# Mutating a two-helix minibinder against fumarate hydratase

The starting design is a 63-residue minibinder that lays two helices against a fumarate hydratase from the Terrabacteria group.

Target sequence: MEKIIQLPINQADIDKLNIGDFVYLEGILYTARDASHSKMVELLNNNKPLPFEIKGQSIYYMGPSPTPTHLPCGSAGPTTSSRMDVYTPRLLEEGLRVMIGKGDRSQLVADSIKKNHAVYFGTIGGAGAYLGQCIKKMECIAFDELGAEAVYKLHIEKFPAIVLLK

Starting binder: MTAEEKREVLVILMFIVEALEKIIEYLEKNYPEESKEIQRKIRKVIKSIEKIELELLRELAEQ

The predicted pose of the binder on its target:
């Protein structure tokens, strides 16, 4: 049976997930990499608002690709999640609930995921063209000076993922 | 293979790739220059596995 999870996720869906579950994600997903994470944590450290409401939201660590404006027709593979580890506990405390990437996370991040009742998914690293087809809408919402590393709001359908940590 | 069996194989392959990524991260941290060729070879294995994952994923989408 196919399992479809709606984003923004609710706590009931997180509670039902188990490590190793294969799911399709659907709904709203934000992209952010190293530079966008650094800017968001800087805003938080200076008591300034984030560029989007983060509570219950999902961040995809999308890897380098041609300009994101081509994503409905282009590549959208993941980057290595551990690059975001230093920023991640603070974002989880602010209400982030879903992270999607590839690779391992530090113990500090793993503990923060448990503490905050969040979930970390992996996806298929070499499937950029397939993942790009899952992206139905894409809009730059913050840090456009960062180009490909800007924050984008995505609408996704049938995005494949596996539960790595919760 | 049934759809269930395809999903089962896909999940196993995804965990194998995660383990290989962990080896890459270890080598990059501890042996960034000495391990470049080994890392290249492991990345080729990852790419081969990811092709199989993609085939299974496309077959599941057609079912």
């Amino acid at each position: 049976m196919e399992k479809i999870i709606q984003l923004p996720i609710n706590q009931a869906d997180i509670d039902k997930l188990n490590i190793g579950d294969f799911v399709y994600l659907e709904g709203i997903l934000y992209t952010a990499r190293d530079a966008s994470h650094s800017k968001m944590v800087e805003l938080l450290n200076n008591n300034k608002p984030l560029p989007f409401e983060i509570k219950g939201q999902s961040i995809y660590y999308m890897g380098p690709s041609p300009t994101p404006t081509h994503l409905p027709c282009g590549s959208a593979g993941p980057t290595t999640s551990s690059r975001m580890d230093v920023y991640t506990p603070r974002l989880l405390e602010e209400g982030l609930r879903v992270m999607i990437g590839k690779g391992d996370r530090s113990q500090l991040v793993a503990d923060s995921i448990k503490k905050n009742h969040a979930v970390y998914f992996g996806t298929i690293g070499g499937a950029g063209a397939y993942l790009g087809q899952c992206i139905k809408k894409m809009e730059c919402i913050a840090f456009d000076e960062l180009g490909a590393e800007a924050v984008y709001k995505l609408h996704i359908e049938k995005f494949p993922a596996i539960v790595l940590l919760k | 293979m049934t759809a269930e069996e395809k999903r089962e194989v896909l999940v196993i392959l995804m965990f194998i790739v995660e383990a290989l990524e962990k080896i890459i991260e270890y080598l990059e941290k501890n042996y960034p220059e000495e391990s470049k060729e080994i890392q290249r070879k492991i990345r080729k294995v990852i790419k081969s596995i990811e092709k199989i994952e993609l085939e299974l994923l496309r077959e599941l989408a057609e079912q």

On the binder's first helix, Arg7, Leu10, Val11, Met14 and Phe15 cover a mostly hydrophobic target surface around Phe22, Ile124, Ile162 and Leu164. Further along, Glu18 hydrogen-bonds to the backbone of target Gly103, while Glu21 and Lys22 form salt bridges with target Lys102 and Asp104, respectively.

On the second helix, Glu50 and Glu53 meet the target loop from Ile124 to Gly126, and Leu54, Leu57 and Arg58 gather around target Tyr130.

All structures and binding effects here are computed predictions rather than measurements. Each mutant is built on and compared with the baseline, the best design so far.

## Lys22→Arg

Lys22→Arg leaves the binder's predicted hold on the target about as it was. Arginine, like lysine, is long and positive, and it keeps the salt bridge to target Asp104. The baseline retains lysine.

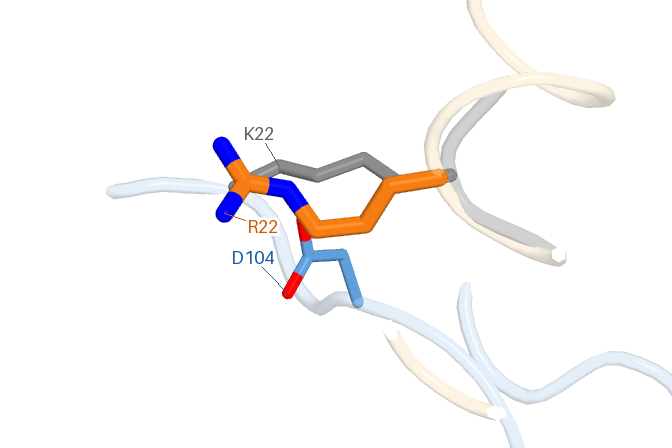
Lys22→Arg beside target Asp104, with the old side chain gray, the new one orange and target residues blue. In every panel, a dashed line is a polar contact in that particular model; the description keeps to bonds found in a majority of the models.

## Arg7→Lys

My read on Arg7→Lys is a probable loss in predicted affinity. Lysine still rests on target Phe22, but binder Met14 loses target Phe22 and Thr123, and binder Phe15 loses target Gly20. Binder Glu18 also sits close to the like-charged target Asp104. The cost may come from a shift of the helix in this design, and the mutation is dropped.

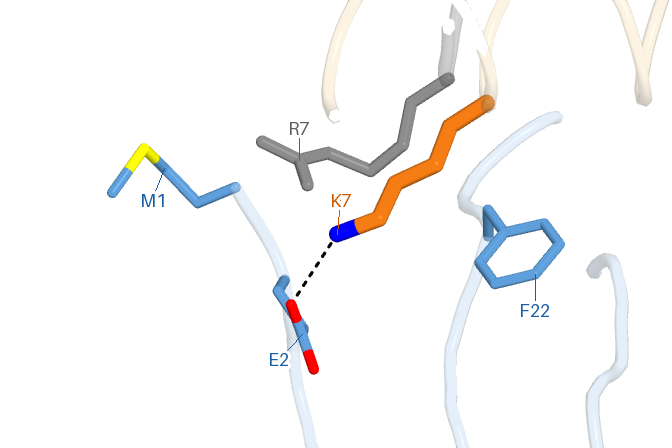
Arg7→Lys with target Met1, Glu2 and Phe22.

## Glu21→Asp/Glu53→Gln/Leu57→Ala

Glu21→Asp/Glu53→Gln/Leu57→Ala is worth a look because it severely impairs predicted binding, leaving no reliable placement for the binder. Alanine removes most of the side chain that lay against target Tyr130 and Pro160, and aspartate has less reach toward target Lys102. Either could matter, but this discarded mutant cannot separate its mutations.

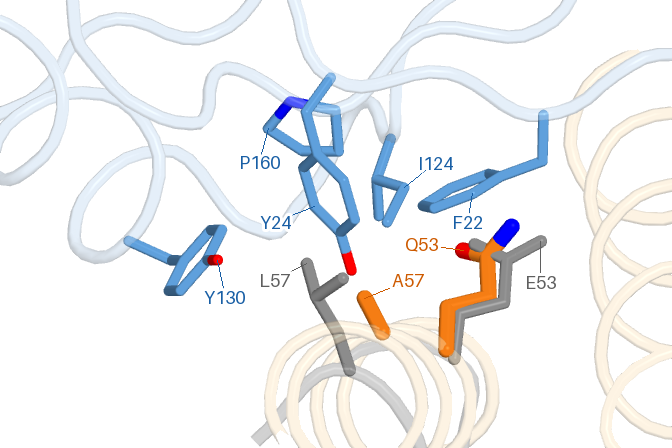
Leu57→Ala and Glu53→Gln with target Phe22, Tyr24, Ile124, Tyr130 and Pro160.

## Leu57→Tyr

With Leu57→Tyr introduced, predicted affinity falls sharply. The binder's position again becomes uncertain, so there are no new contacts to interpret. I infer that leucine suits the hydrophobic spot by target Tyr130 and Pro160 better than a larger ring with a polar tip. Leucine stays.

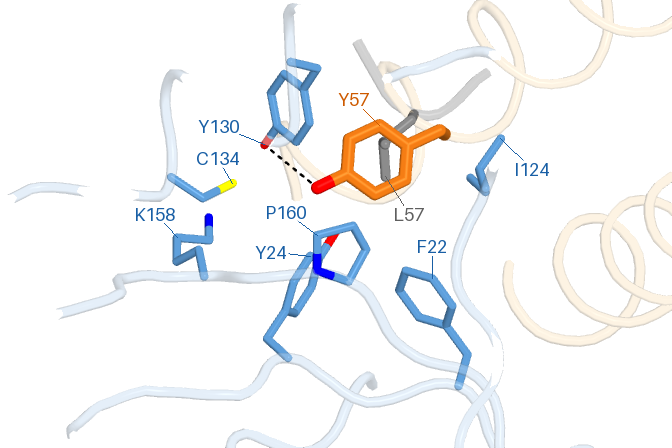
Leu57→Tyr with target Phe22, Tyr24, Ile124, Tyr130, Cys134, Lys158 and Pro160.

## Glu53→Gln

Glu53→Gln leaves the modelled hold tighter than the baseline's. Both side chains lie against target Ile124, and a neutral amide is plausibly easier to place beside that hydrocarbon than a charged carboxylate.

The first helix adjusts too. Binder Val11 reaches target Gly20, and binder Glu18 packs against target Gly103 and adds a hydrogen bond to the Asp104 backbone. Binder Met14, Phe15 and Glu21 lose their packing on target Phe22, Ile162 and Lys102, respectively. This mutant becomes the baseline, which suggests that Gln53 was not what harmed the earlier triple mutant.

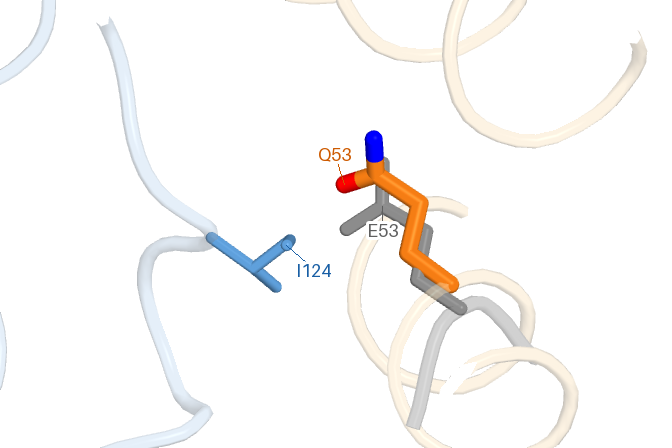
Glu53→Gln beside target Ile124.

## Arg7→Ala/Glu18→Asp/Lys22→Tyr

I read Arg7→Ala/Glu18→Asp/Lys22→Tyr as a likely loss in computed affinity. Ala7 still touches target Phe22. The shorter Asp18 keeps the hydrogen bond to target Gly103 but loses the one to Asp104, along with the packing on Leu164. Tyr22 cannot form a salt bridge and only grazes target Asp104. New contacts from binder Leu10 and Leu60 apparently fail to compensate, and the set is dropped.

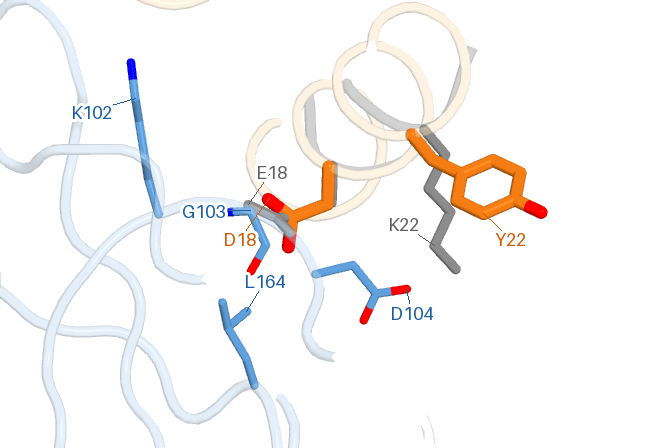
Glu18→Asp and Lys22→Tyr with target Lys102, Gly103, Asp104 and Leu164.

## Lys22→Arg with Gln53 in place

Lys22→Arg merits another look because it doesn't noticeably move predicted binding on this baseline either. The salt bridge to target Asp104 persists, although binder Glu18 now lies near that same negative charge. Lysine is kept.

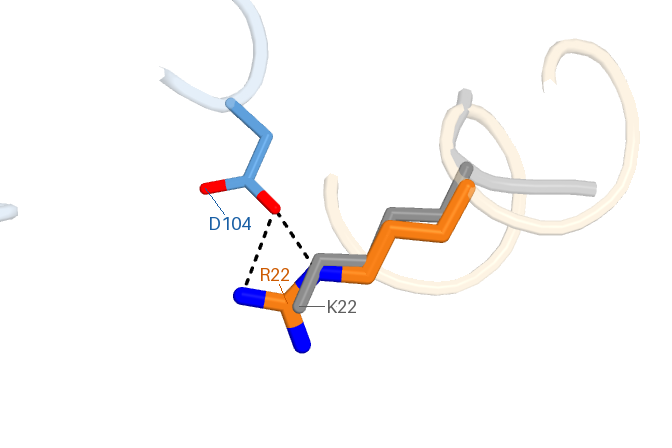
Lys22→Arg beside target Asp104.

## Arg7→Glu/Glu50→Leu/Arg58→Lys

With Arg7→Glu/Glu50→Leu/Arg58→Lys introduced, modelled affinity drops steeply. Glu7 stays on target Phe22 but reverses the charge near target Glu2. Leu50 contacts target Gly126 instead of Gly125, and Lys58 scarcely reaches the target Tyr130 ring that arginine lay against. Charge repulsion and lost packing are both plausible causes, though neither is isolated. The baseline stands.

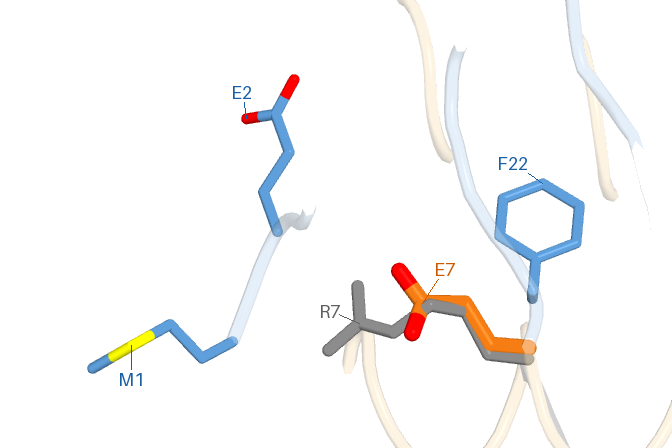
Arg7→Glu with target Met1, Glu2 and Phe22.

## Leu10→Ile/Met14→Leu/Glu18→Leu

Leu10→Ile/Met14→Leu/Glu18→Leu tightens the binder's predicted grip on the target. Ile10 keeps the contacts with target Phe22 and Ile124. Leu14 holds target Gly122 and Ile162 while giving up Thr123 and Ile124. Leu18 sacrifices the backbone hydrogen bonds but still packs against target Gly103 and Leu164, and binder Val11 gains contact with target Phe22.

Branched hydrophobic side chains may fit this surface well, and losing the acid near target Asp104 could help. No single mutation can take the credit, and all three enter the baseline.

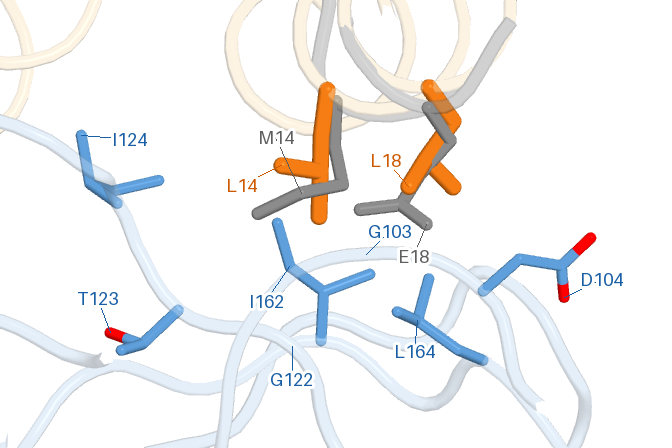
Met14→Leu and Glu18→Leu with target Gly103, Asp104, Gly122, Thr123, Ile124, Ile162 and Leu164.

## Glu4→Thr/Glu21→Ala/Leu57→Tyr

My read on Glu4→Thr/Glu21→Ala/Leu57→Tyr is that predicted affinity probably declines. Thr4 and Ala21 give up contacts that were already marginal. Tyr57 is placed this time and meets the same target residues as leucine: Phe22, Ile124, Tyr130 and Pro160. Binder Gln53, however, comes off target Ile124, despite new packing elsewhere. Given its earlier result alone, tyrosine is the likeliest cause. None of these mutations is kept.

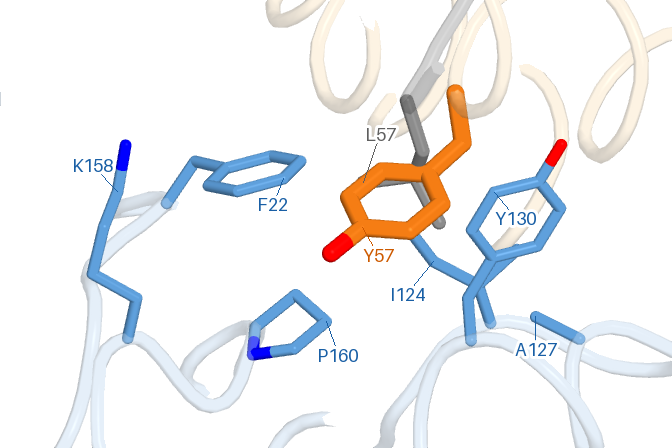
Leu57→Tyr with target Phe22, Ile124, Ala127, Tyr130, Lys158 and Pro160.

## Lys22→Arg with Leu18 in place

Lys22→Arg is worth revisiting because it leaves computed binding essentially unmoved even with a hydrophobic neighbor at binder position 18. Either positive side chain pairs with target Asp104, so the charge seems to matter more than the group carrying it. The baseline is unchanged.

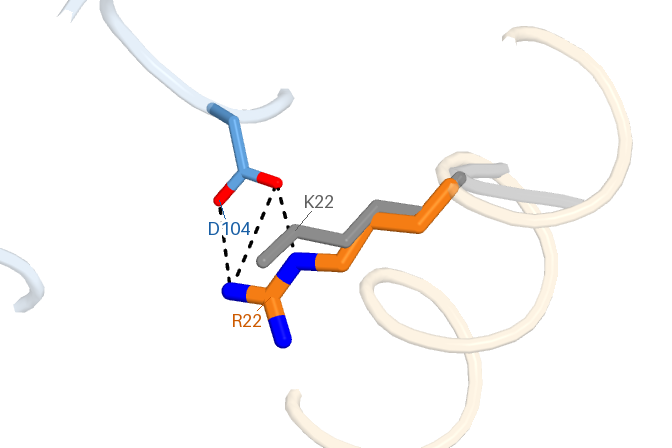
Lys22→Arg beside target Asp104.

## Arg7→Lys with Ile10 and Leu14 in place

With Arg7→Lys introduced here, predicted affinity holds steady. Lysine keeps target Phe22 and adds a salt bridge to target Glu2, for no net benefit. The neighboring contacts that were lost in the starting design's mutant do not recur as losses, so this swap appears to depend on its surroundings. Arginine remains.

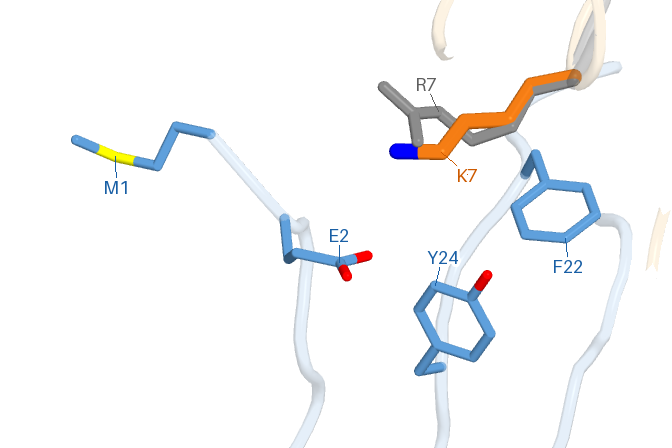
Arg7→Lys with target Met1, Glu2, Phe22 and Tyr24.

## Leu14→Lys/Glu50→Trp/Leu57→Phe

Leu14→Lys/Glu50→Trp/Leu57→Phe leaves the predicted hold far looser. Lys14 hydrogen-bonds to the backbone of target Thr123 but brings a charge up against target Ile162 and Leu164, which is probably costly. Trp50 touches only target Gly125, as glutamate did. Phe57 extends to target Tyr24, while binder Gln53 and Leu54 lose target Ile124 and Tyr130, respectively, as though the bulkier residues prop the second helix away. The mutant is set aside.

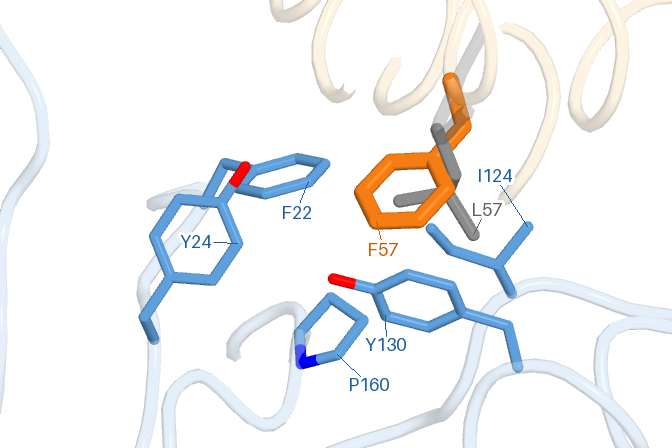
Leu57→Phe with target Phe22, Tyr24, Ile124, Tyr130 and Pro160.

## Ile10→Met/Glu21→Asp/Leu57→Ile

I take Ile10→Met/Glu21→Asp/Leu57→Ile as a probable loss in modelled affinity. Met10 retains target Phe22 and Ile124, and Asp21 remains peripheral. Ile57 trades target Phe22 for Tyr24, perhaps because it branches closer to the backbone than leucine. Binder Phe15 and Leu18 even gain packing, so the contacts do not clearly explain the decline. The baseline is retained.

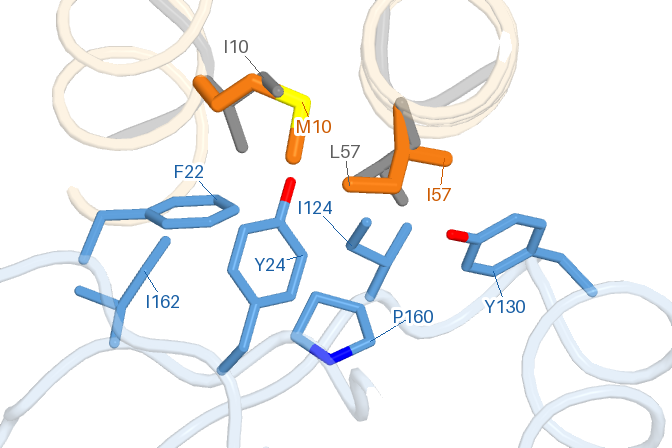
Leu57→Ile and Ile10→Met with target Phe22, Tyr24, Ile124, Tyr130, Pro160 and Ile162.

## Leu18→Asn

Leu18→Asn deserves a look because it makes no real difference to predicted binding. Asparagine only brushes target Gly103, Asp104 and Leu164, where leucine packed on Gly103 and Leu164. That packing therefore seems dispensable. If position 18 contributed to the earlier gain, removing its negative charge is the likelier reason. Leucine stays in the baseline.

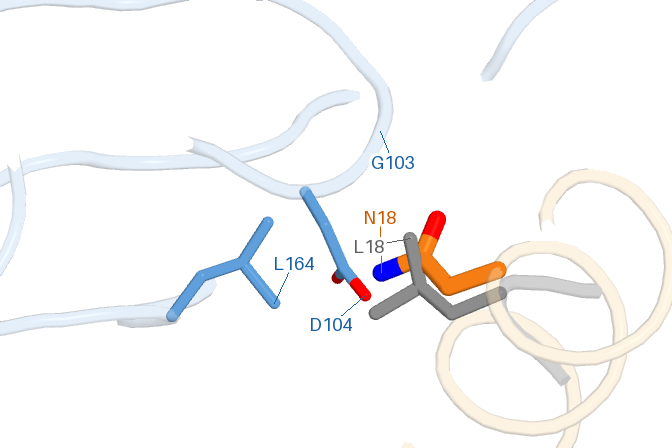
Leu18→Asn with target Gly103, Asp104 and Leu164.

## Arg7→Leu/Glu50→Gln/Leu57→Gln

With Arg7→Leu/Glu50→Gln/Leu57→Gln introduced, computed affinity falls a long way, and no dependable bound arrangement emerges. Gln57 would put a polar amide among target Phe22, Ile124, Tyr130 and Pro160. That is my main suspect, though the other mutations may contribute. The set is discarded.

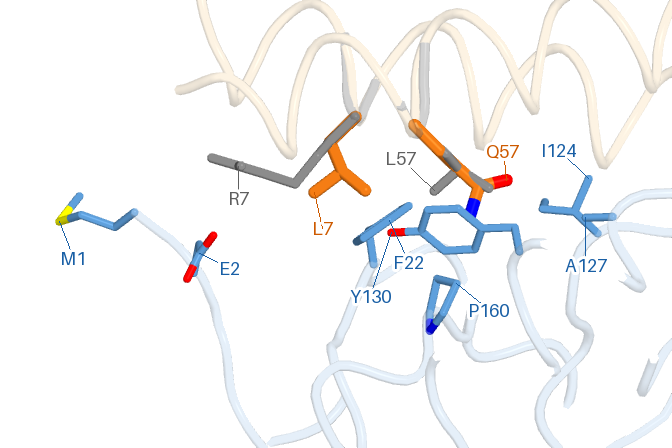
Leu57→Gln and Arg7→Leu, laid onto the baseline's pose, with target Met1, Glu2, Phe22, Ile124, Ala127, Tyr130 and Pro160.

## Phe15→Tyr/Glu50→Tyr/Leu57→Ile

Phe15→Tyr/Glu50→Tyr/Leu57→Ile loosens the expected hold relative to the baseline. Tyr15 keeps target Leu164 but loses Gly20, while Tyr50 adds target Gly126 to Gly125. Ile57 again misses target Phe22, which hints that leucine's shape matters as well as its hydrophobicity. These mutations are not carried forward.

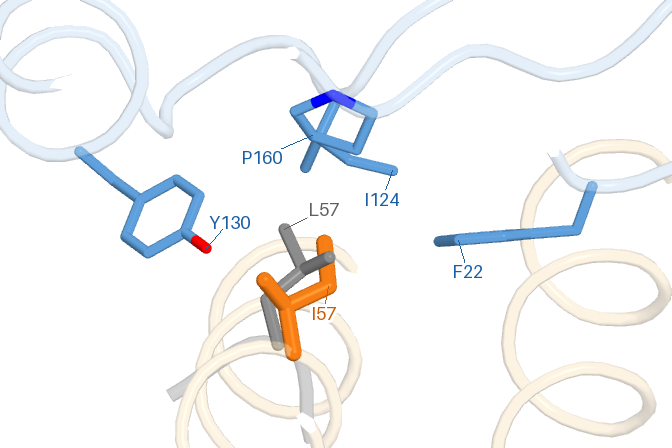
Leu57→Ile with target Phe22, Ile124, Tyr130 and Pro160.

## The resulting design

The best design overall carries Leu10→Ile/Met14→Leu/Glu18→Leu/Glu53→Gln. It is predicted to bind far better than the start, with a confidently modelled interface.

Final binder: MTAEEKREVIVILLFIVLALEKIIEYLEKNYPEESKEIQRKIRKVIKSIEKIQLELLRELAEQ

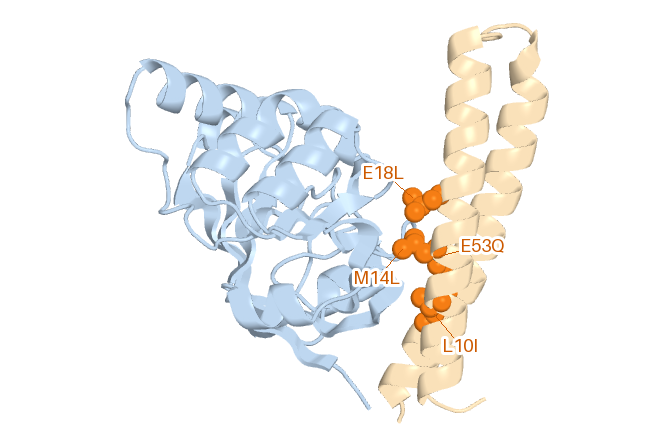
The whole final complex, with the target pale blue, the binder pale orange and side chains that differ from the start as orange spheres.

## What this target wants from a binder

The predictions favor a hydrophobic first-helix face, with binder Ile10, Val11, Leu14 and Phe15 covering target Phe22, Ile124, Ile162 and Leu164. On the second helix, they favor Leu57 among target Phe22, Ile124, Tyr130 and Pro160, with Leu54 and Arg58 also against Tyr130. Every mutant replacing Leu57 fares worse, though only tyrosine is tested alone.

Around this core, the predictions favor neutral glutamine at binder position 53 beside target Ile124, and accept either leucine or asparagine at 18. Lysine and arginine serve equally at 22, opposite target Asp104. Arginine is the safer choice at 7, where lysine's effect varies with the design.

The clearest thing to avoid is tyrosine at 57. Other replacements there, a charge at 14, an acid at 7, lysine at 58 and substitutes for Glu50 also appear disfavored, but that evidence comes only from combined mutations.